Client: My target is large ribosomal subunit protein uL18 from an unclassified Candidatus Saccharibacteria, possibly just one domain of it. Its sequence is: MSVTSRLARTKQQIRGDGNRPRLSVTISNAHVYAQIIDDRVGHTLVFSSSSAAGVTGSMSEKAQWVGSDIAQKAREADVARVIFDRRSRKFHGRVAAFAQAAREHGLEF

The starting binder is an antibody Fv, with heavy (HC) and light (LC) chains each numbered sequentially: VH: EVQLVESGGGLVQPGGSLRLSCAASGLKVEEGGMRWVRQAPGKGLEWVSLIEVDGTTDYADSVKGRFIISRHNSKNILYLQMNSLRAEDTAVYFCARPDLKTKKSVWGQGTAVTVSA VL: DIQLTQSPSFLSASVGDRVTITCRASQGITTVLAWYQQKPGRAPKLLIYAASRLQSGVPSRFSGSGSGTVFTLTISSLQPEDFATYYCQQKKKFPYTFGQGTKLEIK

Predicted complex (target, then binder):
Amino acid sequence: MSVTSRLARTKQQIRGDGNRPRLSVTISNAHVYAQIIDDRVGHTLVFSSSSAAGVTGSMSEKAQWVGSDIAQKAREADVARVIFDRRSRKFHGRVAAFAQAAREHGLEF
Amino acid sequence: EVQLVESGGGLVQPGGSLRLSCAASGLKVEEGGMRWVRQAPGKGLEWVSLIEVDGTTDYADSVKGRFIISRHNSKNILYLQMNSLRAEDTAVYFCARPDLKTKKSVWGQGTAVTVSA
Amino acid sequence: DIQLTQSPSFLSASVGDRVTITCRASQGITTVLAWYQQKPGRAPKLLIYAASRLQSGVPSRFSGSGSGTVFTLTISSLQPEDFATYYCQQKKKFPYTFGQGTKLEIK
């Protein structure tokens, strides 16, 4: 196996100094939360919460809303490019809805 | 109080160079995105460039290859190096920091650049 | 590049009037659009981001709507201090283009 040279080249060809902010999503039983974090200093650049915003509906709808919200806040704050924290987790329906909405609203990851 | 103050504008001949400075106080230039926006006399706003937290830069097509945005973190200054200047680069140049957490976006007062023979 | 076209380019209205300014994008930008107010000799001020979200400290008489390619800024009851030029800006795709502006004059 070595698909790795092509994949590695593709994933590494772009970034500025390599301190790209991290997009993290947290899903509870009732709400969805997201942050974009500058790991260099542990600083949250933008955040979104379906709880804080009073968003109602299904968990997939909350995930879509939070994905849209975090992406638009990021773009307004001049954050276009992030690393999505996908650690061994599979894309289930809620995470997929979040990611799709975020990409749809201009966030690149 | 958060403040941005631009300087370095002036009169320059076509083909010349200028470096604009944006001195920041009450914020650190490397902890958020920073941008330059310009406005030609009597005209509308034109986005020029930005620098992201990780140092990634983007430019308007009209200035790409001629302008370089940068920052000096310890001096807390944002720069715009302008090379190969043209008459259409004549404008007031504003630096800005978007900040959705506070009650206002922070913009400087602008510095004027005139490119004329 | 995504072109933004504002209409009207010039608008004259009286204090108390409801005013609507339209921004049309040459491509879909979902809701990633901002509105700015600029008074003569001053830097622009952000009013609305994400098409409809009011920036902190902006009076509630300002509102925004729209999605895709057509967006509006509305001032529900025009005040004397609202005399300014208004710009839309898309931030969906580089370069982050502005509309040409709408100059609002108070009668």

Where does it sit?

Consultant: On the target helix carrying Gln72, Arg75 and Glu76, the following loop from Asp78 to Arg81, and neighboring patches around Arg20, Leu45 and His105. All structures and outcomes here are model predictions, so experiments could show something different.

Client: What about LC p.Thr30Phe in CDR-L1 with LC p.Ala50Leu in CDR-L2?

Consultant: The pair is predicted to destabilize the complex severely. Originally, Thr30 rests against target His105 and Ala50 against target Gln72. The mutant has no reliable placement. Crowding by the larger side chains is plausible, but neither can be singled out.

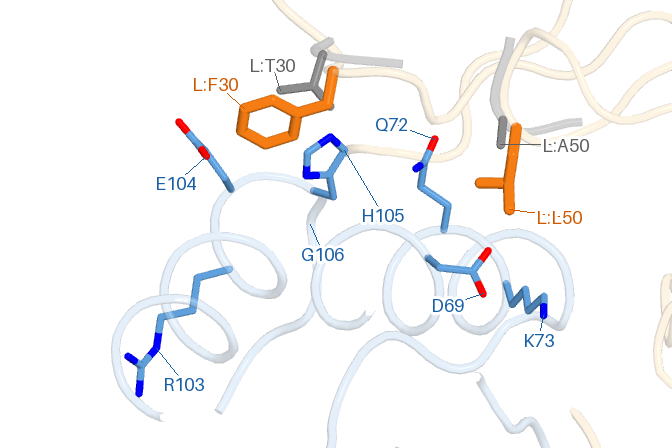
LC p.Thr30Phe and LC p.Ala50Leu are overlaid near target Gln72 and His105, with old side chains gray, new ones orange and target residues blue. Throughout, dashed lines are the polar contacts of just the one model drawn; the discussion ignores those that don't recur across predictions.

Client: And LC p.Thr31Ile with LC p.Arg53Tyr, in the same two loops?

Consultant: Predicted binding is greatly reduced, and the binder's position becomes uncertain. Thr31 hydrogen-bonds to target Gln72, which isoleucine's side chain cannot do, and tyrosine lacks the charge for Arg53's salt bridge with target Asp69. Either loss could matter.

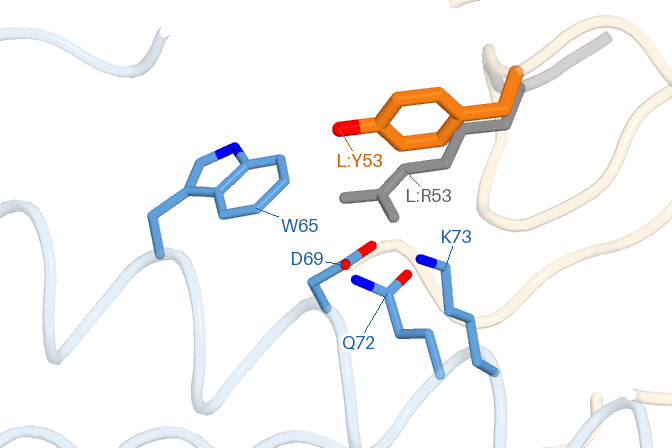
LC p.Arg53Tyr is overlaid near target Trp65, Asp69 and Lys73.

Client: Suppose LC p.Arg53Tyr comes with HC p.Pro98Lys, in CDR-H3.

Consultant: The modelled interaction gets stronger, making this the running best. LC Tyr53 trades the salt bridge for a hydrogen bond to target Asp69. HC Lys98 keeps proline's contact with target Glu76 and Ala77, though not Asp78, and its positive charge may suit this acidic stretch. The credit cannot be divided, but tyrosine is tolerated here, casting suspicion on LC Ile31 in the previous mutant.

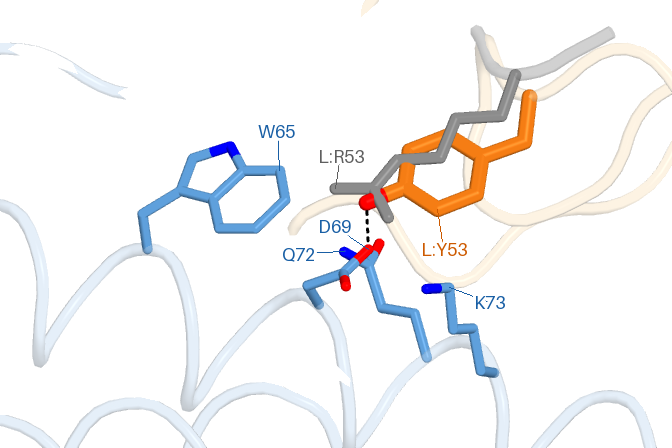
LC p.Arg53Tyr is shown with target Asp69, Gln72 and Lys73.

Client: Building on that, HC p.Val53Ile in CDR-H2 and LC p.Phe94Pro in CDR-L3?

Consultant: Together they are computed to be favorable, and both carry forward. HC Val53 touches target Pro21, while the longer isoleucine also reaches target Leu45, plausibly filling a hydrophobic patch better. HC Gly33 gains a backbone hydrogen bond with target Ala77. Neither residue at LC 94 makes lasting contact, so any contribution there is probably indirect.

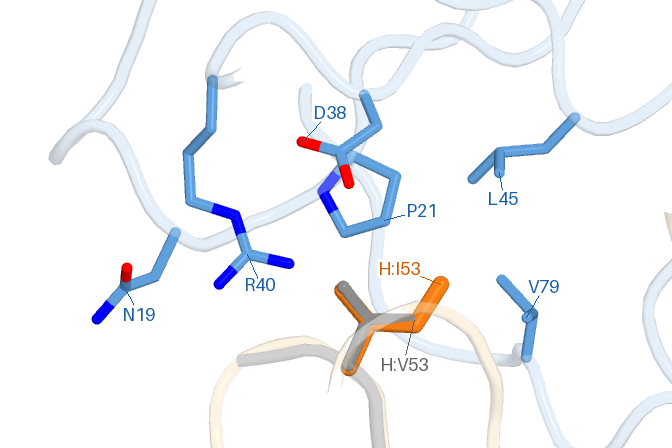
HC p.Val53Ile is shown with target Pro21, Leu45 and Val79.

Client: What does LC p.Tyr96Glu, in CDR-L3, do alone?

Consultant: It is expected to hurt badly. Tyr96 both lies against target Arg75 and hydrogen-bonds to it; with glutamate, no dependable binding arrangement emerges. An opposite charge apparently cannot replace the ring and its hydroxyl.

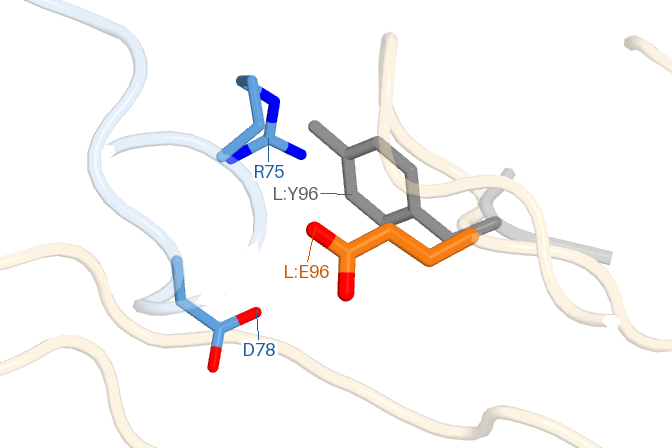
LC p.Tyr96Glu is overlaid beside target Arg75 and Asp78.

Client: How about HC p.Arg35His at CDR-H1 with HC p.Glu52Trp in CDR-H2?

Consultant: The modelled interaction gets much weaker. His35 hydrogen-bonds to target Asp78 but loses arginine's salt bridge. Trp52 spreads along the target loop from Asp78 to Arg81, giving up glutamate's salt bridge with Arg81 and its hydrogen bonds to the Ala80 and Arg81 backbone. This loop seems to need charge pairing more than bulk, though the mutations are not separated.

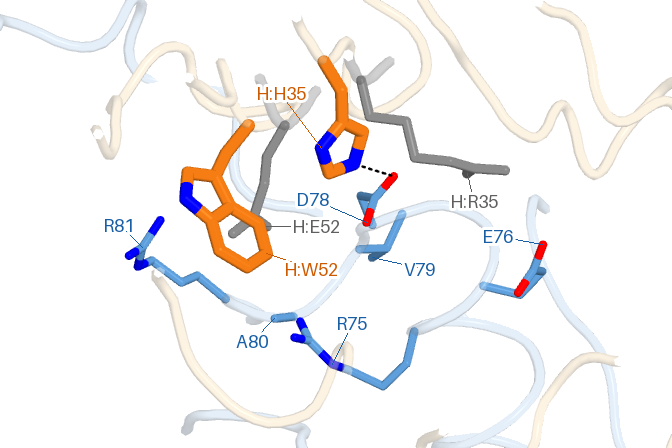
HC p.Arg35His and HC p.Glu52Trp are shown with target Asp78, Ala80 and Arg81.

Client: What if HC p.Lys98Pro restores the original residue?

Consultant: That is computed to be unfavorable. Proline regains contact with target Asp78, but the HC Gly33 bond to target Ala77 and the HC Asp58 salt bridge with target Arg81 disappear. This isolates a benefit of lysine, perhaps from its charge or from a freer backbone that lets neighboring loops settle.

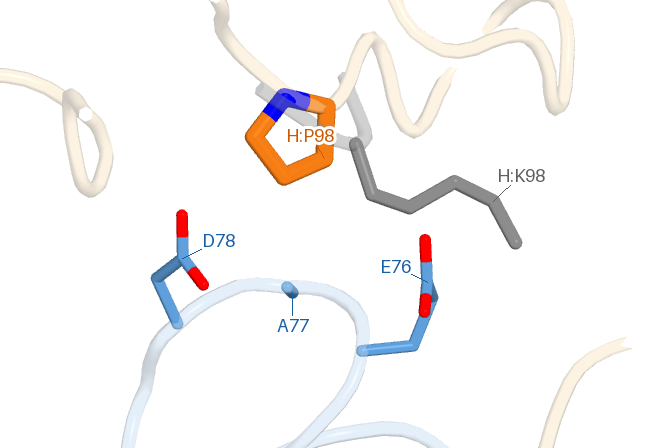
HC p.Lys98Pro is shown with target Glu76, Ala77 and Asp78.

Client: Then HC p.Met34Arg, in CDR-H1, with LC p.Ala50Leu?

Consultant: Predicted binding is reduced. HC Met34 only grazes target Asp78, and arginine finds no stable partner. LC Leu50 extends beyond target Gln72 to Lys73 and Glu76, but the binder shifts, losing HC hydrogen bonds to target Arg40, Ala77 and Arg81. Leucine may wedge the interface out of register, or arginine may disturb a normally inward-facing position.

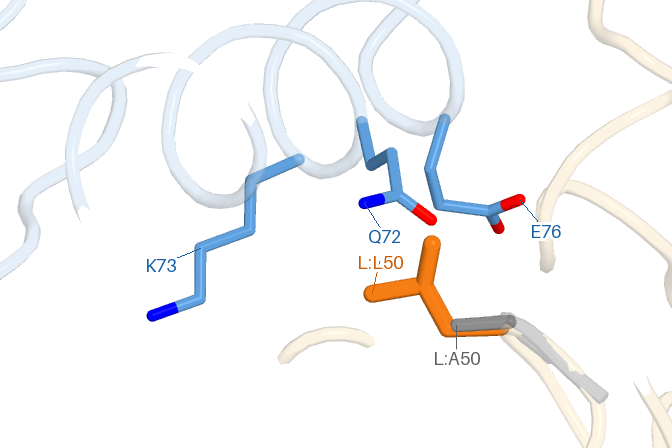
LC p.Ala50Leu is shown with target Gln72, Lys73 and Glu76, the old binder overlaid on the new pose.

Client: What happens with HC p.Ile53Ala and LC p.Thr30Gly?

Consultant: They are predicted to destabilize the complex sharply, leaving its geometry unresolved. Alanine is probably too short to cover target Pro21 and Leu45 as HC Ile53 does. Glycine removes the LC side chain that meets target Glu104 and His105. Trimming both likely costs support at separate ends of the site.

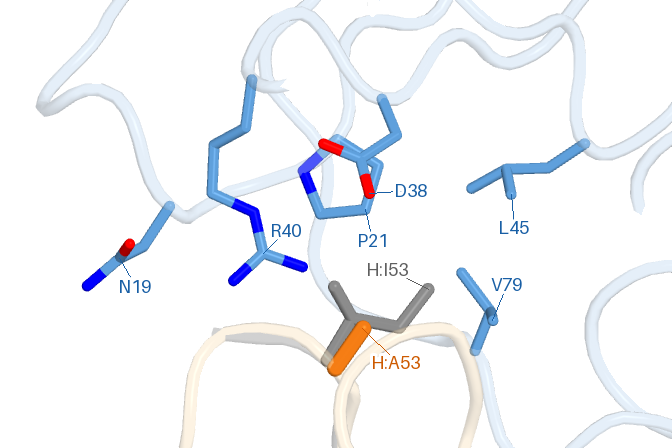
HC p.Ile53Ala is overlaid near target Pro21, Leu45 and Val79.

Client: And HC p.Leu100Ile in CDR-H3 with the framework mutation LC p.Tyr49Phe?

Consultant: Predicted binding is essentially unchanged, so the running best stands. HC Ile100 keeps leucine's contact with target Leu45 but loses Ala77. LC Phe49 lies against target Glu76 just as tyrosine does, suggesting that the hydroxyl is dispensable.

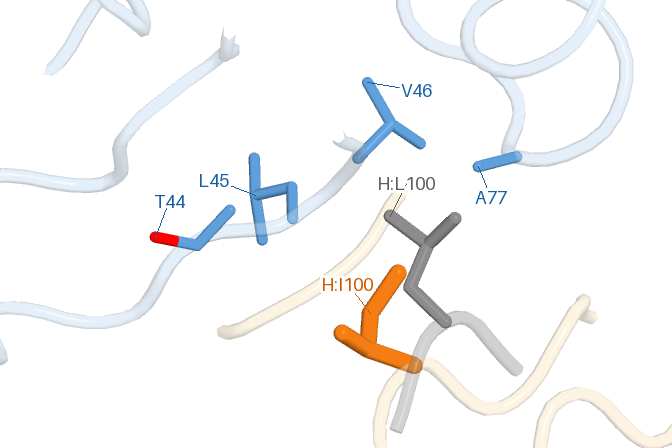
HC p.Leu100Ile is shown with target Leu45, Val46 and Ala77.

Client: What about LC p.Ala50Ser by itself?

Consultant: It is expected to hurt. Serine keeps alanine's contact with target Gln72 and even adds a hydrogen bond to its backbone, so the contacts do not explain the result. Burying a hydroxyl may cost more than that bond repays.

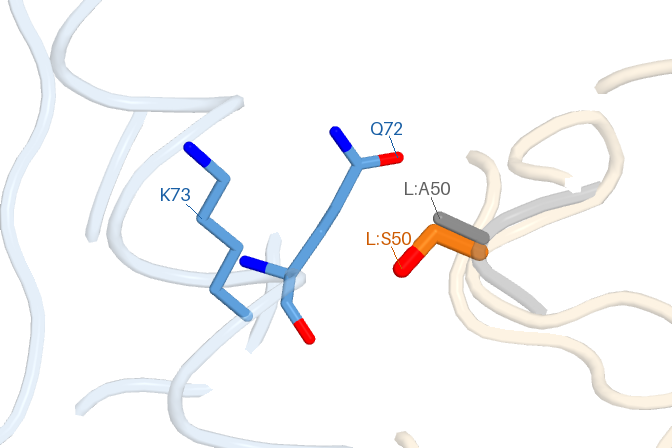
LC p.Ala50Ser is shown with target Gln72 and Lys73.

Client: How does LC p.Lys92Leu, in CDR-L3, fare?

Consultant: It is predicted to stabilize the complex and becomes the running best. Lysine hydrogen-bonds to the backbone of target Glu104, whereas leucine settles against target His105. Nonpolar contact with that ring appears to be worth more than a flexible, charged side chain's bond, even though LC Thr30 also loses its bond to Glu104.

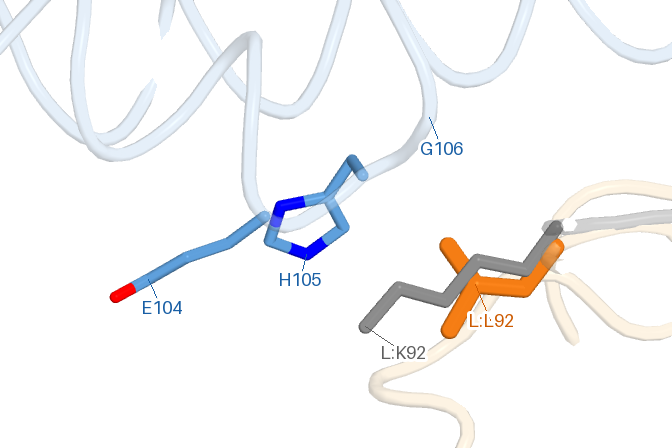
LC p.Lys92Leu is shown with target Glu104, His105 and Gly106.

Client: On that background, HC p.Asp58Ser in CDR-H2 with LC p.Tyr96Glu?

Consultant: The combination is computed to be strongly unfavorable. Neither residue at HC 58 holds a persistent contact. LC Glu96 does form a salt bridge with target Arg75, but tyrosine's packing is gone, and HC hydrogen bonds to target Arg40 and Arg81 are lost. Given its earlier result alone, glutamate is the likelier cause.

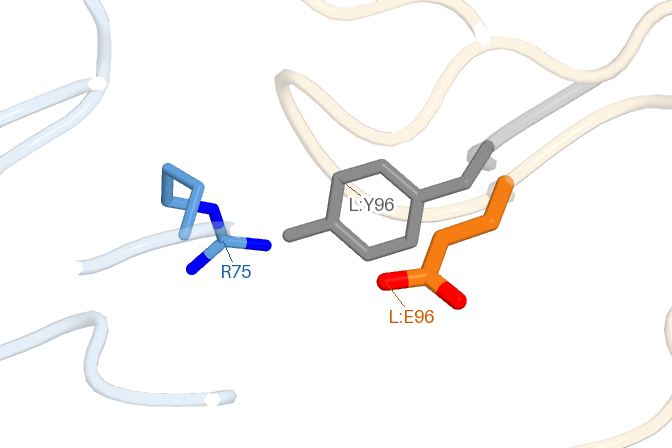
LC p.Tyr96Glu is shown with target Arg75.

Client: And HC p.Asp58Ser with LC p.Pro94Phe?

Consultant: The modelled interaction gets weaker. Both new residues merely brush target Arg81, where their predecessors have no regular contact. LC Lys91 gains a salt bridge with target Asp78, while LC Val32 loses touch with target Arg75. These changes give no clear explanation, although proline may help shape CDR-L3.

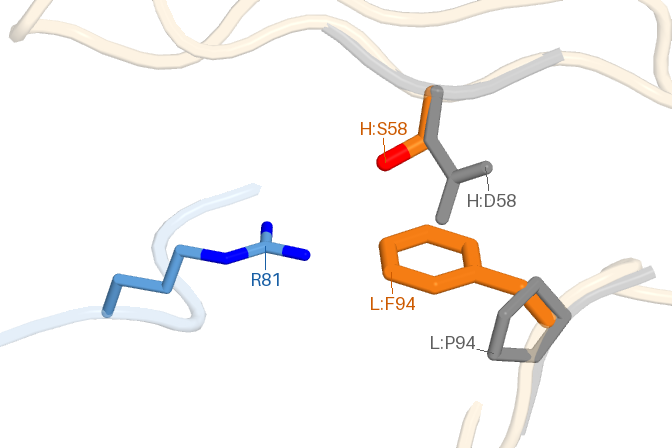
HC p.Asp58Ser and LC p.Pro94Phe are shown near target Arg81, the old binder overlaid on the new pose.

Client: What about HC p.Asp54Glu, in CDR-H2, with LC p.Tyr49Arg?

Consultant: Predicted binding is reduced. HC Glu54 still touches target Asn19 and Arg20 but loses aspartate's salt bridge with Arg20, perhaps because it is too long. LC Arg49 keeps contact with target Glu76 while bringing a like charge near target Lys73. LC Tyr53 also loses its hold on target Asp69 and Lys73. Either mutation could be responsible.

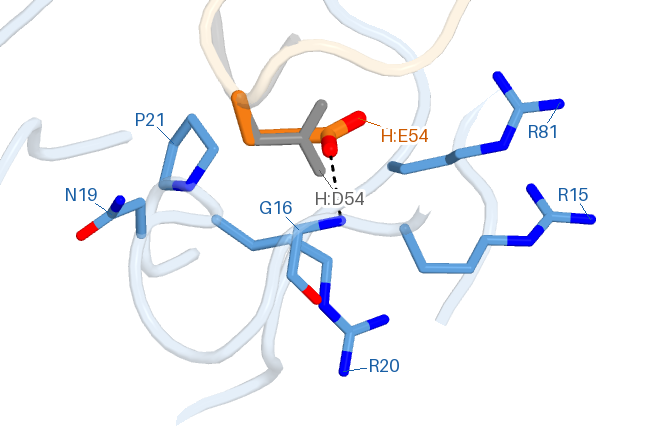
HC p.Asp54Glu is shown with target Asn19 and Arg20, the old binder overlaid on the new pose.

Client: Which design is best overall?

Consultant: The one combining HC p.Val53Ile, HC p.Pro98Lys, LC p.Arg53Tyr, LC p.Lys92Leu and LC p.Phe94Pro. Its predicted binding is greatly improved over the start, with a confidently modelled interface. Its sequence is: VH: EVQLVESGGGLVQPGGSLRLSCAASGLKVEEGGMRWVRQAPGKGLEWVSLIEIDGTTDYADSVKGRFIISRHNSKNILYLQMNSLRAEDTAVYFCARKDLKTKKSVWGQGTAVTVSA VL: DIQLTQSPSFLSASVGDRVTITCRASQGITTVLAWYQQKPGRAPKLLIYAASYLQSGVPSRFSGSGSGTVFTLTISSLQPEDFATYYCQQKLKPPYTFGQGTKLEIK

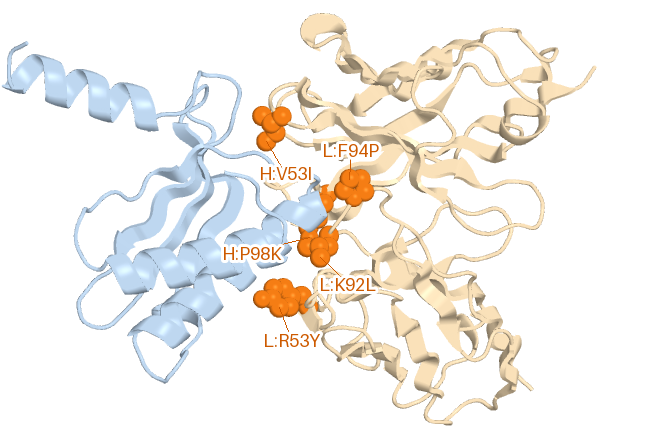
The whole final complex is shown with the target pale blue, the binder pale orange and side chains that differ from the start as orange spheres.

Client: So what does this target want from a binder?

Consultant: The predictions favor matched charges on the heavy chain: HC Arg35 for target Asp78, HC Glu52 for target Arg81 and HC Asp54 for target Arg20, with HC Lys98 beside target Glu76. They also favor branched hydrophobic residues: HC Ile53, finally resting on target Pro21 and Val79, leucine or isoleucine at HC 100 on target Leu45, and LC Leu92 on target His105.

Along the target helix, they favor LC Tyr96 on Arg75, an aromatic ring at LC 49 and the untested LC Lys91 on Glu76, and LC Tyr53 bonding to Asp69. Target Gln72 appears to suit a small, nonpolar LC Ala50 and a hydrogen-bonding LC Thr31.

The clearest things to avoid, each shown alone, are glutamate at LC 96, serine at LC 50 and proline at HC 98. Paired mutants also caution against bulk at LC 50, a large or absent side chain at LC 30, shortening HC 53, positive charge near target Lys73 and disrupting the heavy-chain salt bridges.